The starting design was a 118-residue nanobody modelled against a PqqD family protein from a Lachnospiraceae bacterium. Each chain is numbered sequentially, without an antibody scheme.

Target: MKIKSDFILREVAGTYVVVPVGKRADEFNGMVNLNETGAFFWKLAEKGCTREEMINACLDTYNVDQAILERDIDKFIQTLTDNSLFEQV

Starting design: QVQLVESGGGLVQAGGSLRLSCAASGSTSPPILMGWYRQAPGKQRDFLAVIFVDGVPYYADSVKGRFTISRDNAKNTAYLQMNSLKVEDTAVYYCAAATFENTNLFYWGQGTQVTVSS

Computed backbone of the complex, before any changes:
């Protein structure tokens, strides 16, 4: 998975927002909200990664329950897929 | 419901300057984001600049150094100072805003025409 370059992530007043900043800006209805966990996943996906690489990066960085982590990663992937934020390759 | 009104567009000679304004009404708090996009004839709407409620801007590379975005939160107004205008800057300029209450929805103005003559 790799995030399109036409979007930026910004933290503002405790809110993480994804803003369309490229061509076709009128194809997007607004911003996408992420929580702090989703913002962490975003930063990994900006470089391009697999689901397994994202799981492993999180397990290497945090002491977290893997089942909860995988659920949260799958929600993140679904949210970005629904908003067409991934590059097609 | 938020309404956006652009002003300051018009006809200007290449090398000249314009200052666009966008007033937001109907919001109970300053919008989390205000911004400017443009659409030239036969092209898609393109990002120019956004400014967040904390005053931090972000610019497209194509306008960095020529355009400056600012905002006045007391007036719920955003400004786009456009300098060193080129014929390629000719477009309809649209203001956009998002609120804290509904970040998933951009409000758009009706657009203001900017025409740069050679």
């Amino acid at each position: 998975m790799k995030i399109k370059s036409d979007f930026i992530l910004r933290e503002v007043a405790g809110t993480y927002v994804v803003v369309p900043v490229g061509k076709r800006a009128d194809e997007f209805n607004g911003m996408v909200n992420l929580n702090e966990t989703g913002a962490f996943f975003w930063k990994l996906a900006e470089k391009g990664c697999t689901r397994e690489e994202m799981i492993n990066a999180c397990l290497d960085t945090y002491n977290v329950d893997q089942a909860i982590l995988e659920r949260d990663i799958d929600k993140f992937i679904q949210t970005l897929t629904d908003n067409s934020l991934f590059e097609q390759v | 419901q938020v309404q956006l009104v652009e002003s300051g567009g018009g006809l200007v000679q290449a090398g000249g300057s314009l200052r666009l304004s966008c007033a937001a009404s109907g919001s109970t708090s300053p919008p989390i984001l205000m911004g400017w996009y443009r659409q030239a004839p036969g092209k898609q709407r393109d990002f120019l600049a956004v400014i967040f409620v904390d005053g931090v801007p972000y610019y497209a590379d194509s306008v960095k150094g020529r355009f400056t975005i600012s905002r006045d939160n007391a007036k719920n107004t955003a400004y786009l100072q456009m300098n060193s205008l080129k014929v390629e800057d000719t477009a309809v300029y649209y203001c956009a805003a998002a609120t804290f209450e509904n970040t998933n929805l951009f409000y758009w103005g009706q657009g203001t025409q900017v025409t740069v003559s050679s």

The nanobody's CDR1 and CDR2 covered target strand residues Ile8, Arg10, Val12 and Val19, its framework met the stretch from Pro20 to Asp26, and CDR3 ran along Asn29 to Asn33. All structures and substitution effects here were inferred by computation, not measured. Each round modified the parent, the best design up to that point.

In round 1, p.Phe52Asp, p.Tyr58Val and p.Phe106Glu were predicted to weaken the parent's interaction. No reliable pose emerged. The lost rings had covered largely nonpolar target surface, including Val19, Val21 and Met31, which acids would probably suit poorly.

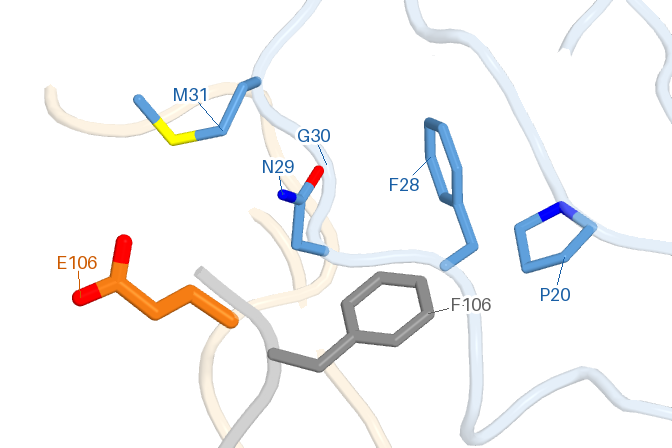
Binder p.Phe106Glu near target Pro20, Asn29 and Met31, with the old side chain gray, the new one orange and target residues blue. These views use one predicted model apiece and draw its polar contacts as dashes; only those that persist from model to model count as bonds in the text.

Round 2's p.Val56Asp, p.Tyr58Asn and p.Asn104Ser made predicted binding weaker. In CDR2, Asp56 formed a salt bridge with target Arg10, but Asn58 no longer reached target Val21; the charge pair may not have repaid the lost ring. Position 104 stayed peripheral.

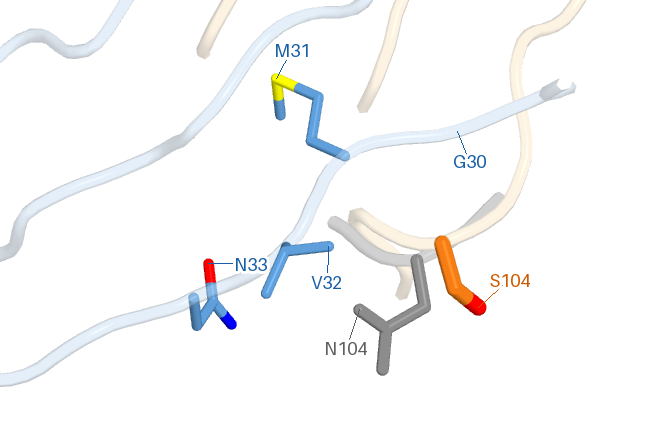
Binder p.Asn104Ser beside target Gly30, Met31 and Asn33.

For round 3, p.Phe52Thr with p.Phe100His was computed to be unfavorable. Placement became uncertain. Both substitutions put polar groups where phenyl rings had met the target, at Val12 and Val19 for position 52 and at Ala13 for position 100.

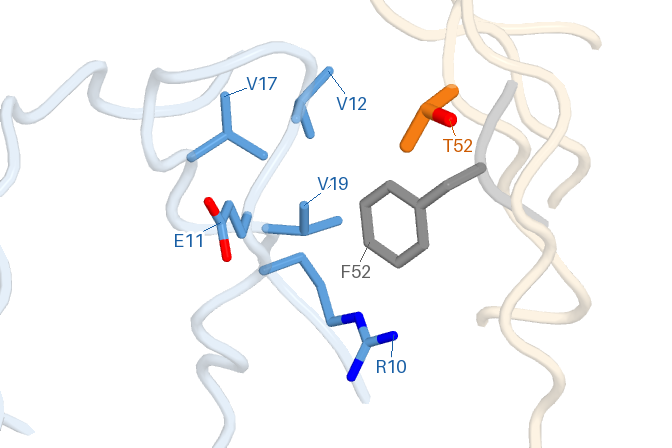
Binder p.Phe52Thr near target Arg10, Val12 and Val19.

Round 4, p.Phe52Met with p.Thr103Arg, was likely a wash. Met52 let go of target Val19, which binder Val50 picked up, perhaps in compensation. Arg103 stayed against target Asn33 but lost the backbone pairing with Met31.

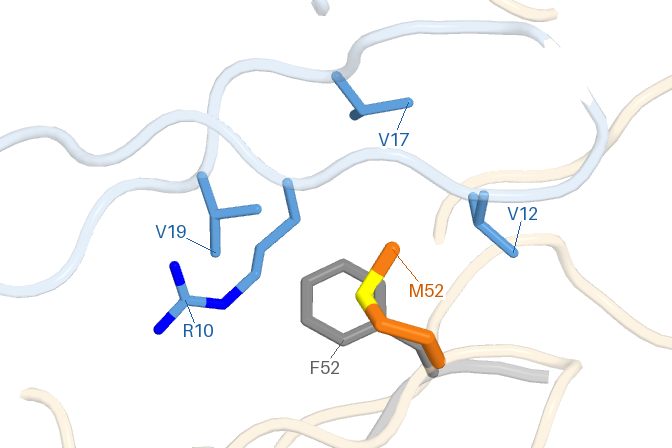
Binder p.Phe52Met near target Arg10, Val12 and Val19.

Introduced in round 5, p.Ile32Leu and p.Thr103Pro impaired modelled binding. No dependable pose remained. Binder Ile32 had touched target Val12 and Met31, while Thr103 had paired with the Met31 backbone, an arrangement that proline, lacking an amide hydrogen, could disrupt.

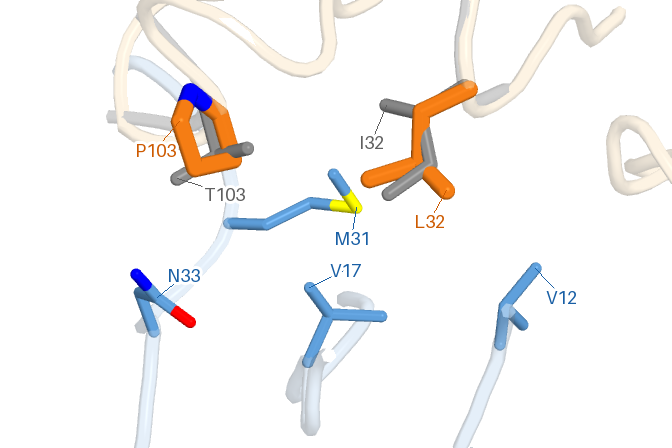
Binder p.Thr103Pro and p.Ile32Leu near target Val12, Met31 and Asn33.

The round 6 variant, p.Thr103Phe with p.Leu105His, roughly kept the parent's predicted strength. Phe103 preserved the backbone pairing with target Met31 without the hydrogen bond to Asn33, suggesting that the latter was dispensable. His105, like leucine, only grazed the target.

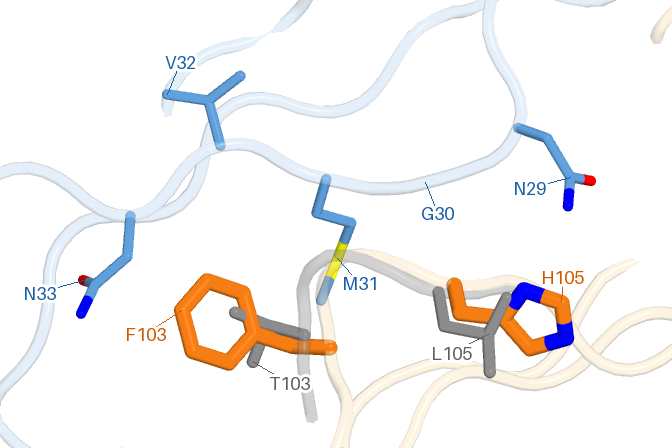
Binder p.Thr103Phe and p.Leu105His along target Asn29 to Asn33.

In round 7, p.Phe52Met and p.Tyr58Phe left predicted binding about the same. Phe58 still lay against target Ile8 and Val21, so the hydroxyl seemed unnecessary there. Binder Val50 again took over target Val19, while binder Asp54 lost its salt bridge to Arg10.

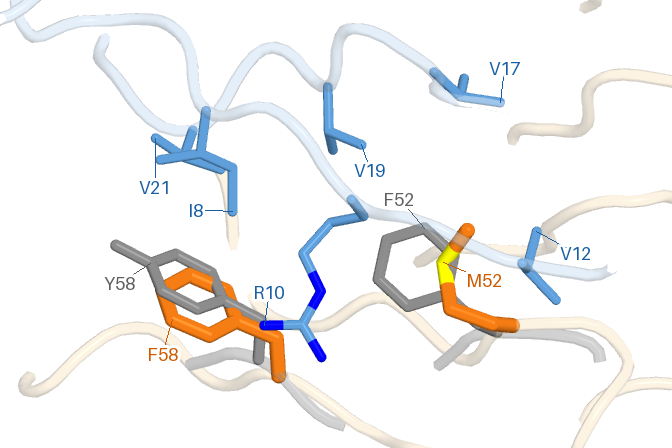
Binder p.Phe52Met and p.Tyr58Phe near target Ile8, Arg10, Val19 and Val21.

Round 8's p.Asp54Glu, p.Ala98Pro and p.Phe100Val were computed to be unfavorable. The complex was too uncertain to read. Lengthening binder Asp54 may have disturbed its pairing with target Arg10, or proline may have distorted CDR3 near target Met31.

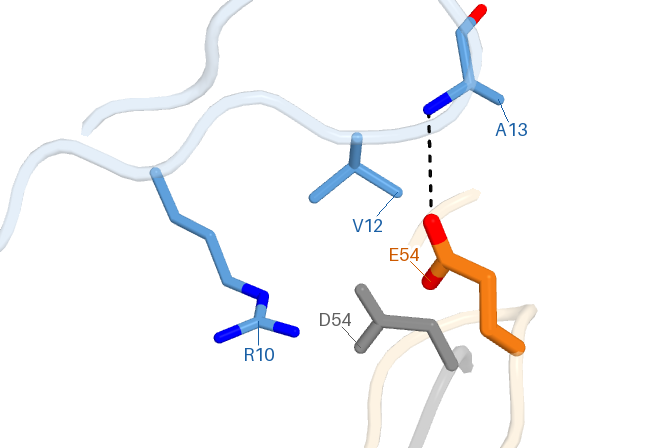
Binder p.Asp54Glu near target Arg10, Val12 and Ala13.

Round 9, combining p.Leu33Lys, p.Phe52Met and p.Phe100Ser, was likely a major setback. It yielded no trustworthy pose. Met52 had been tolerated before, so suspicion fell on the others, especially a charge replacing binder Leu33 against hydrophobic target Val19 and Met31.

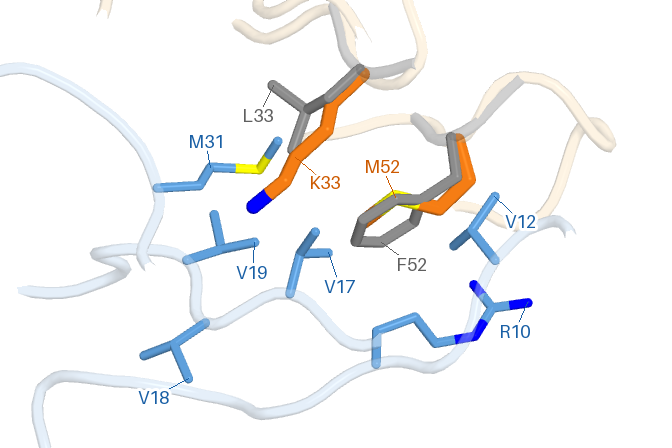
Binder p.Leu33Lys and p.Phe52Met, overlaid on the parent's pose, near target Val12, Val19 and Met31.

Introduced in round 10, p.Tyr58Phe and p.Phe106Glu had little effect on predicted binding. The pose shifted, however: Phe58 moved to target Arg10 and Val19, and Glu106 found no stable partner. New contacts from binder Leu33 and Tyr37 to target Phe28 may have compensated.

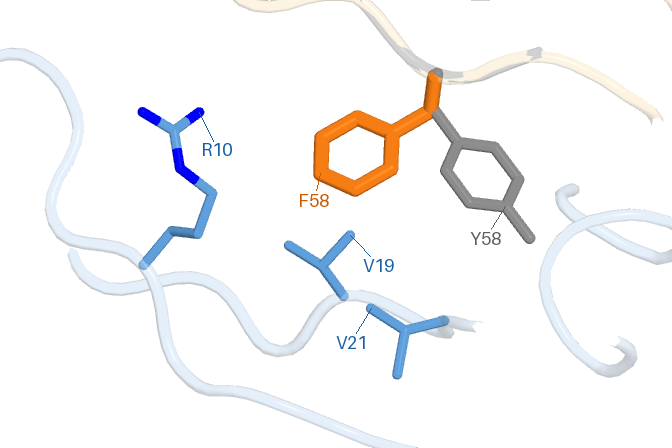
Binder p.Tyr58Phe near target Arg10, Val19 and Val21, with the parent overlaid on the new pose.

The round 11 variant, carrying p.Leu33Tyr, p.Phe52Asp and p.Phe100Leu, lost much of the parent's predicted strength. It could not be placed reliably. A bulkier ring and an acid, both introduced beside target Val19, plausibly spoiled that hydrophobic patch.

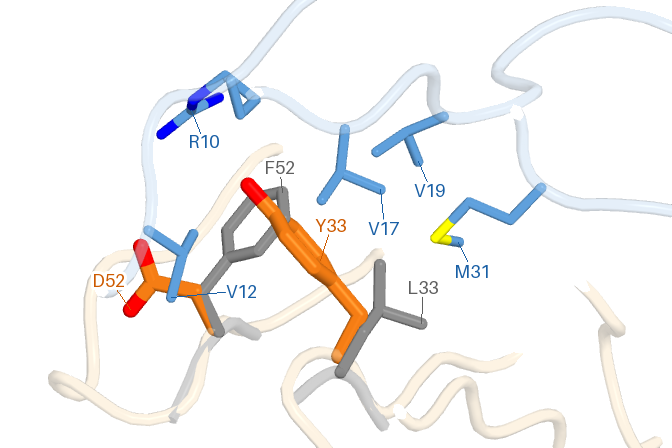
Binder p.Leu33Tyr and p.Phe52Asp near target Val12, Val19 and Met31.

In round 12, p.Ile32Val and p.Leu105Pro made predicted binding stronger. Binder Val32 retained target Val12 and Met31, while Pro105 only brushed Asn29. Binder Phe52, Ala98 and Phe100 gained contact with target Val17, Met31 and Thr15, respectively. A smaller CDR1 side chain or a stiffer CDR3 may have allowed closer seating. This variant became the parent.

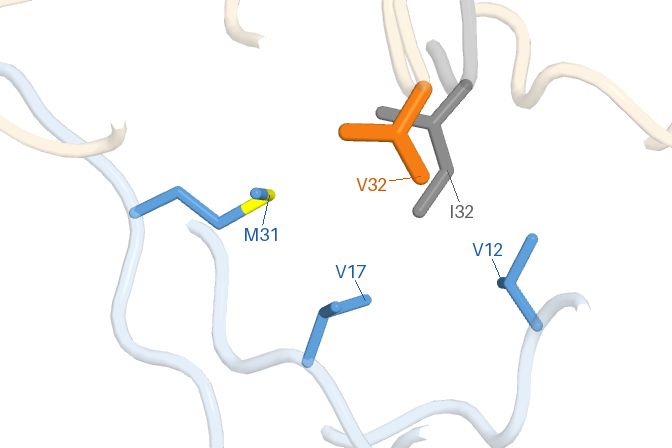
Binder p.Ile32Val near target Val12, Val17 and Met31.

Round 13's p.Phe52Ile, p.Val53Ile and p.Asn104Arg were computed to be favorable. Ile52 kept only target Val19 from the ring's broad footprint, and position 53 stayed marginal. Arg104 retained asparagine's hydrogen bond to Asn83, on a target helix, and added contact with Met31, possibly through its longer chain. All three substitutions were carried forward.

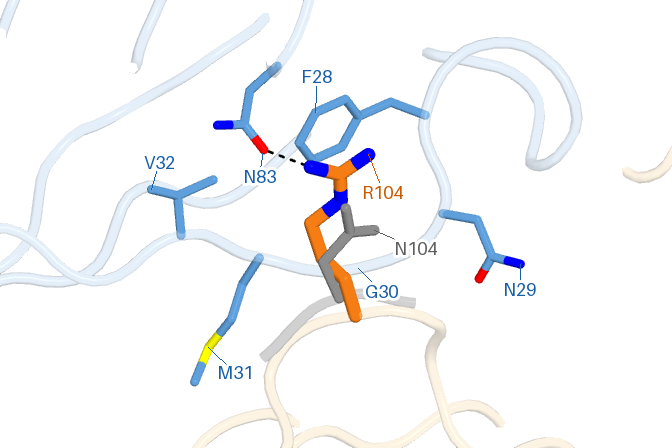
Binder p.Asn104Arg near target Phe28, Gly30, Met31 and Asn83.

Round 14, p.Ile52Arg with p.Phe100Ile, was likely a severe setback. No convincing pose was found. Arginine put positive charge beside target Val19 and near Arg10, a plausible mismatch, while the lost Phe100 ring had spanned target Val12, Ala13, Thr15 and Val17.

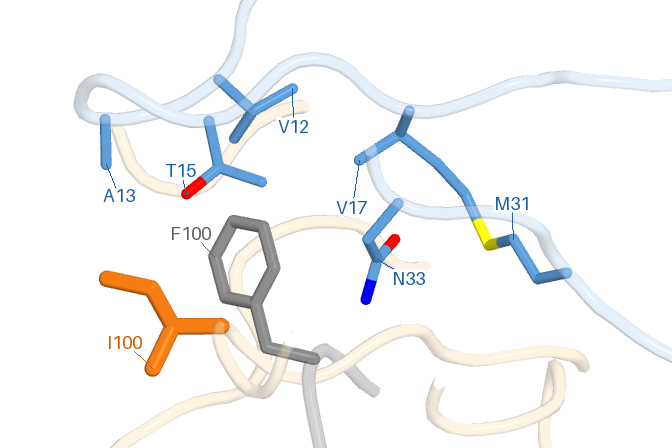
Binder p.Phe100Ile near target Val12, Ala13, Thr15 and Val17.

Introduced in round 15, p.Phe100Leu, p.Thr103Val and p.Phe106Thr greatly impaired modelled binding. The pose moved, with Leu100 keeping only target Ala13 and Thr15. Val103 lost threonine's hydrogen bonds to target Met31 and drifted toward Lys75, while Thr106 bonded to Met31 instead of Asn29, suggesting that CDR3 had slipped out of register.

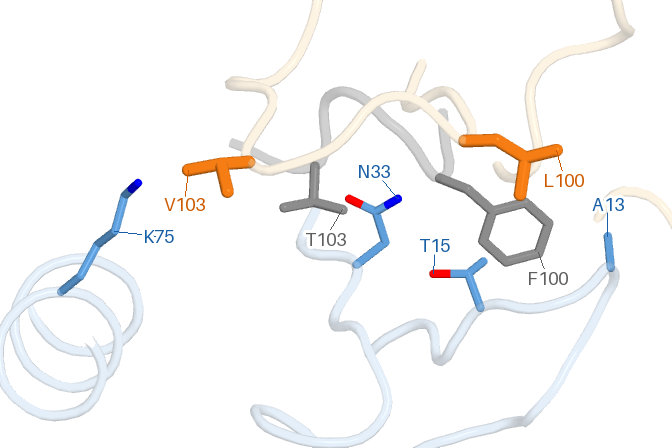
Binder p.Phe100Leu and p.Thr103Val near target Ala13, Thr15, Asn33 and Lys75, with the parent overlaid on the new pose.

The round 16 variant, with p.Ile52Val, p.Phe100Thr and p.Arg104Lys, gained predicted strength over the parent. Val52 only skimmed the target, Thr100 kept just a backbone hydrogen bond to target Asn33, and Lys104 held target Gly30, Met31 and Asn83 but released Phe28. These sparser contacts did not explain the gain. The variant became the parent.

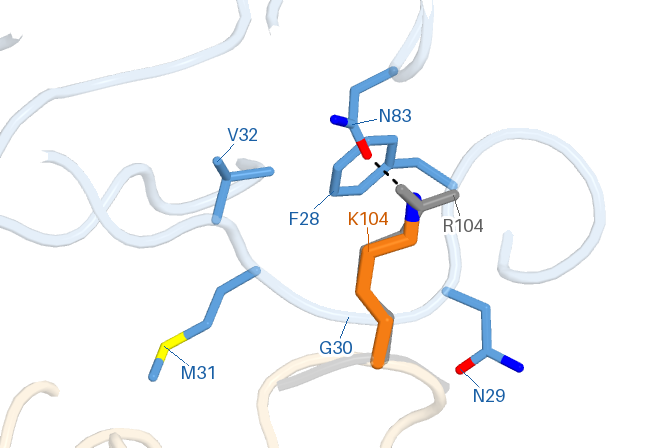
Binder p.Arg104Lys near target Phe28, Gly30, Met31 and Asn83.

In round 17, p.Val56Trp, p.Tyr58Glu and p.Thr103Trp made predicted binding far weaker. The pose was unresolved. Binder Tyr58 had covered target Ile8 and Val21 and hydrogen-bonded to Arg10. Glutamate would offer little such cover, and the tryptophans may have crowded target Arg10 and Met31.

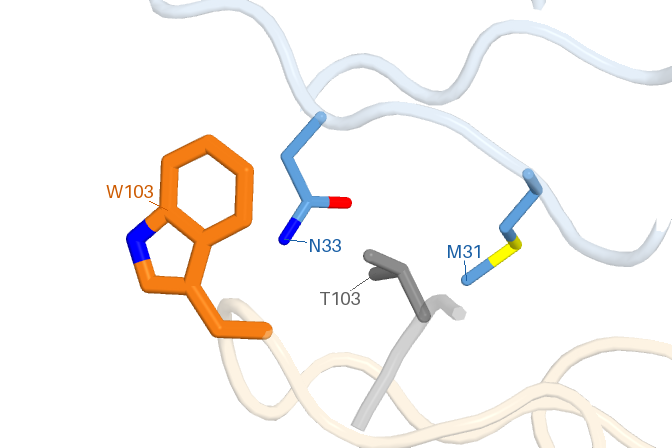
Binder p.Thr103Trp, overlaid on the parent's pose, near target Met31 and Asn33.

Round 18's p.Leu33Phe, p.Thr103Phe and p.Lys104Arg were computed to be unfavorable. Positions 33 and 104 kept their partners, and Phe103 reached target Val17 and Asn33 but lacked threonine's additional bond to the Met31 backbone. Binder Ala98 and Thr100 lost their holds on target Met31 and Asn33, perhaps displaced by the added bulk.

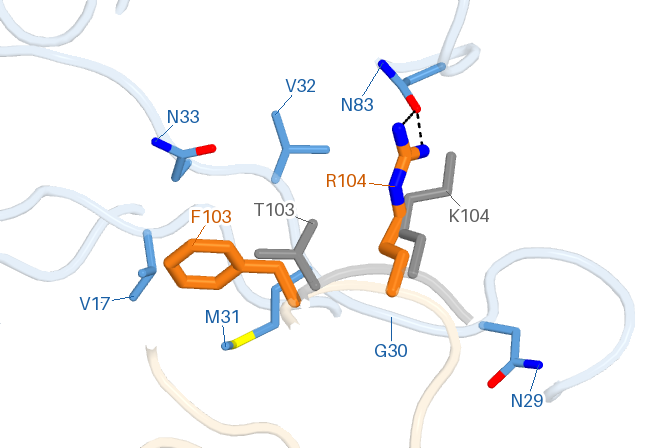
Binder p.Lys104Arg and p.Thr103Phe near target Val17, Met31, Asn33 and Asn83.

The best design came from round 16, with a confidently modelled interface and far better predicted binding than the start. It carried p.Ile32Val, p.Phe52Val, p.Val53Ile, p.Phe100Thr, p.Asn104Lys and p.Leu105Pro.

Final design: QVQLVESGGGLVQAGGSLRLSCAASGSTSPPVLMGWYRQAPGKQRDFLAVIVIDGVPYYADSVKGRFTISRDNAKNTAYLQMNSLKVEDTAVYYCAAATTENTKPFYWGQGTQVTVSS

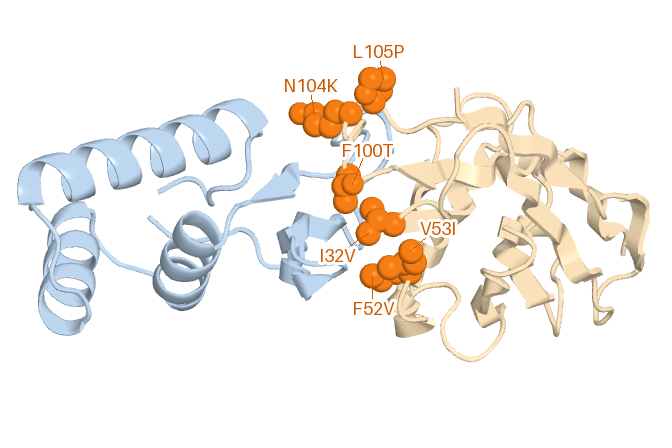
The final complex, with the target pale blue, the binder pale orange and side chains differing from the start as orange spheres.

The predictions favored compact hydrophobic side chains at binder positions 32, 33, 50 and 98 over target Val12, Val19 and Met31. They favored an aromatic ring at 58 against target Ile8 and Val21, with binder Asp54 pairing with Arg10. In CDR3, the preferred arrangement had Thr100 bonding to target Asn33, Thr103 to the Met31 backbone, Lys104 to Asn83, and Phe106 lying over Pro20, Asn29 and Gly30. Framework positions 37, 44 to 47 and 108 supported the target's Val21 to Asn29 loop.

The predictions argued against charge at binder position 52, larger or charged residues at 33, loss of the ring at 58, and proline at 98 or 103. More contact was not always better, since the best design had smaller side chains at 52 and 100, although valine and serine at 100 appeared only in weaker variants. Every round combined substitutions, so these preferences remained inferences about individual positions.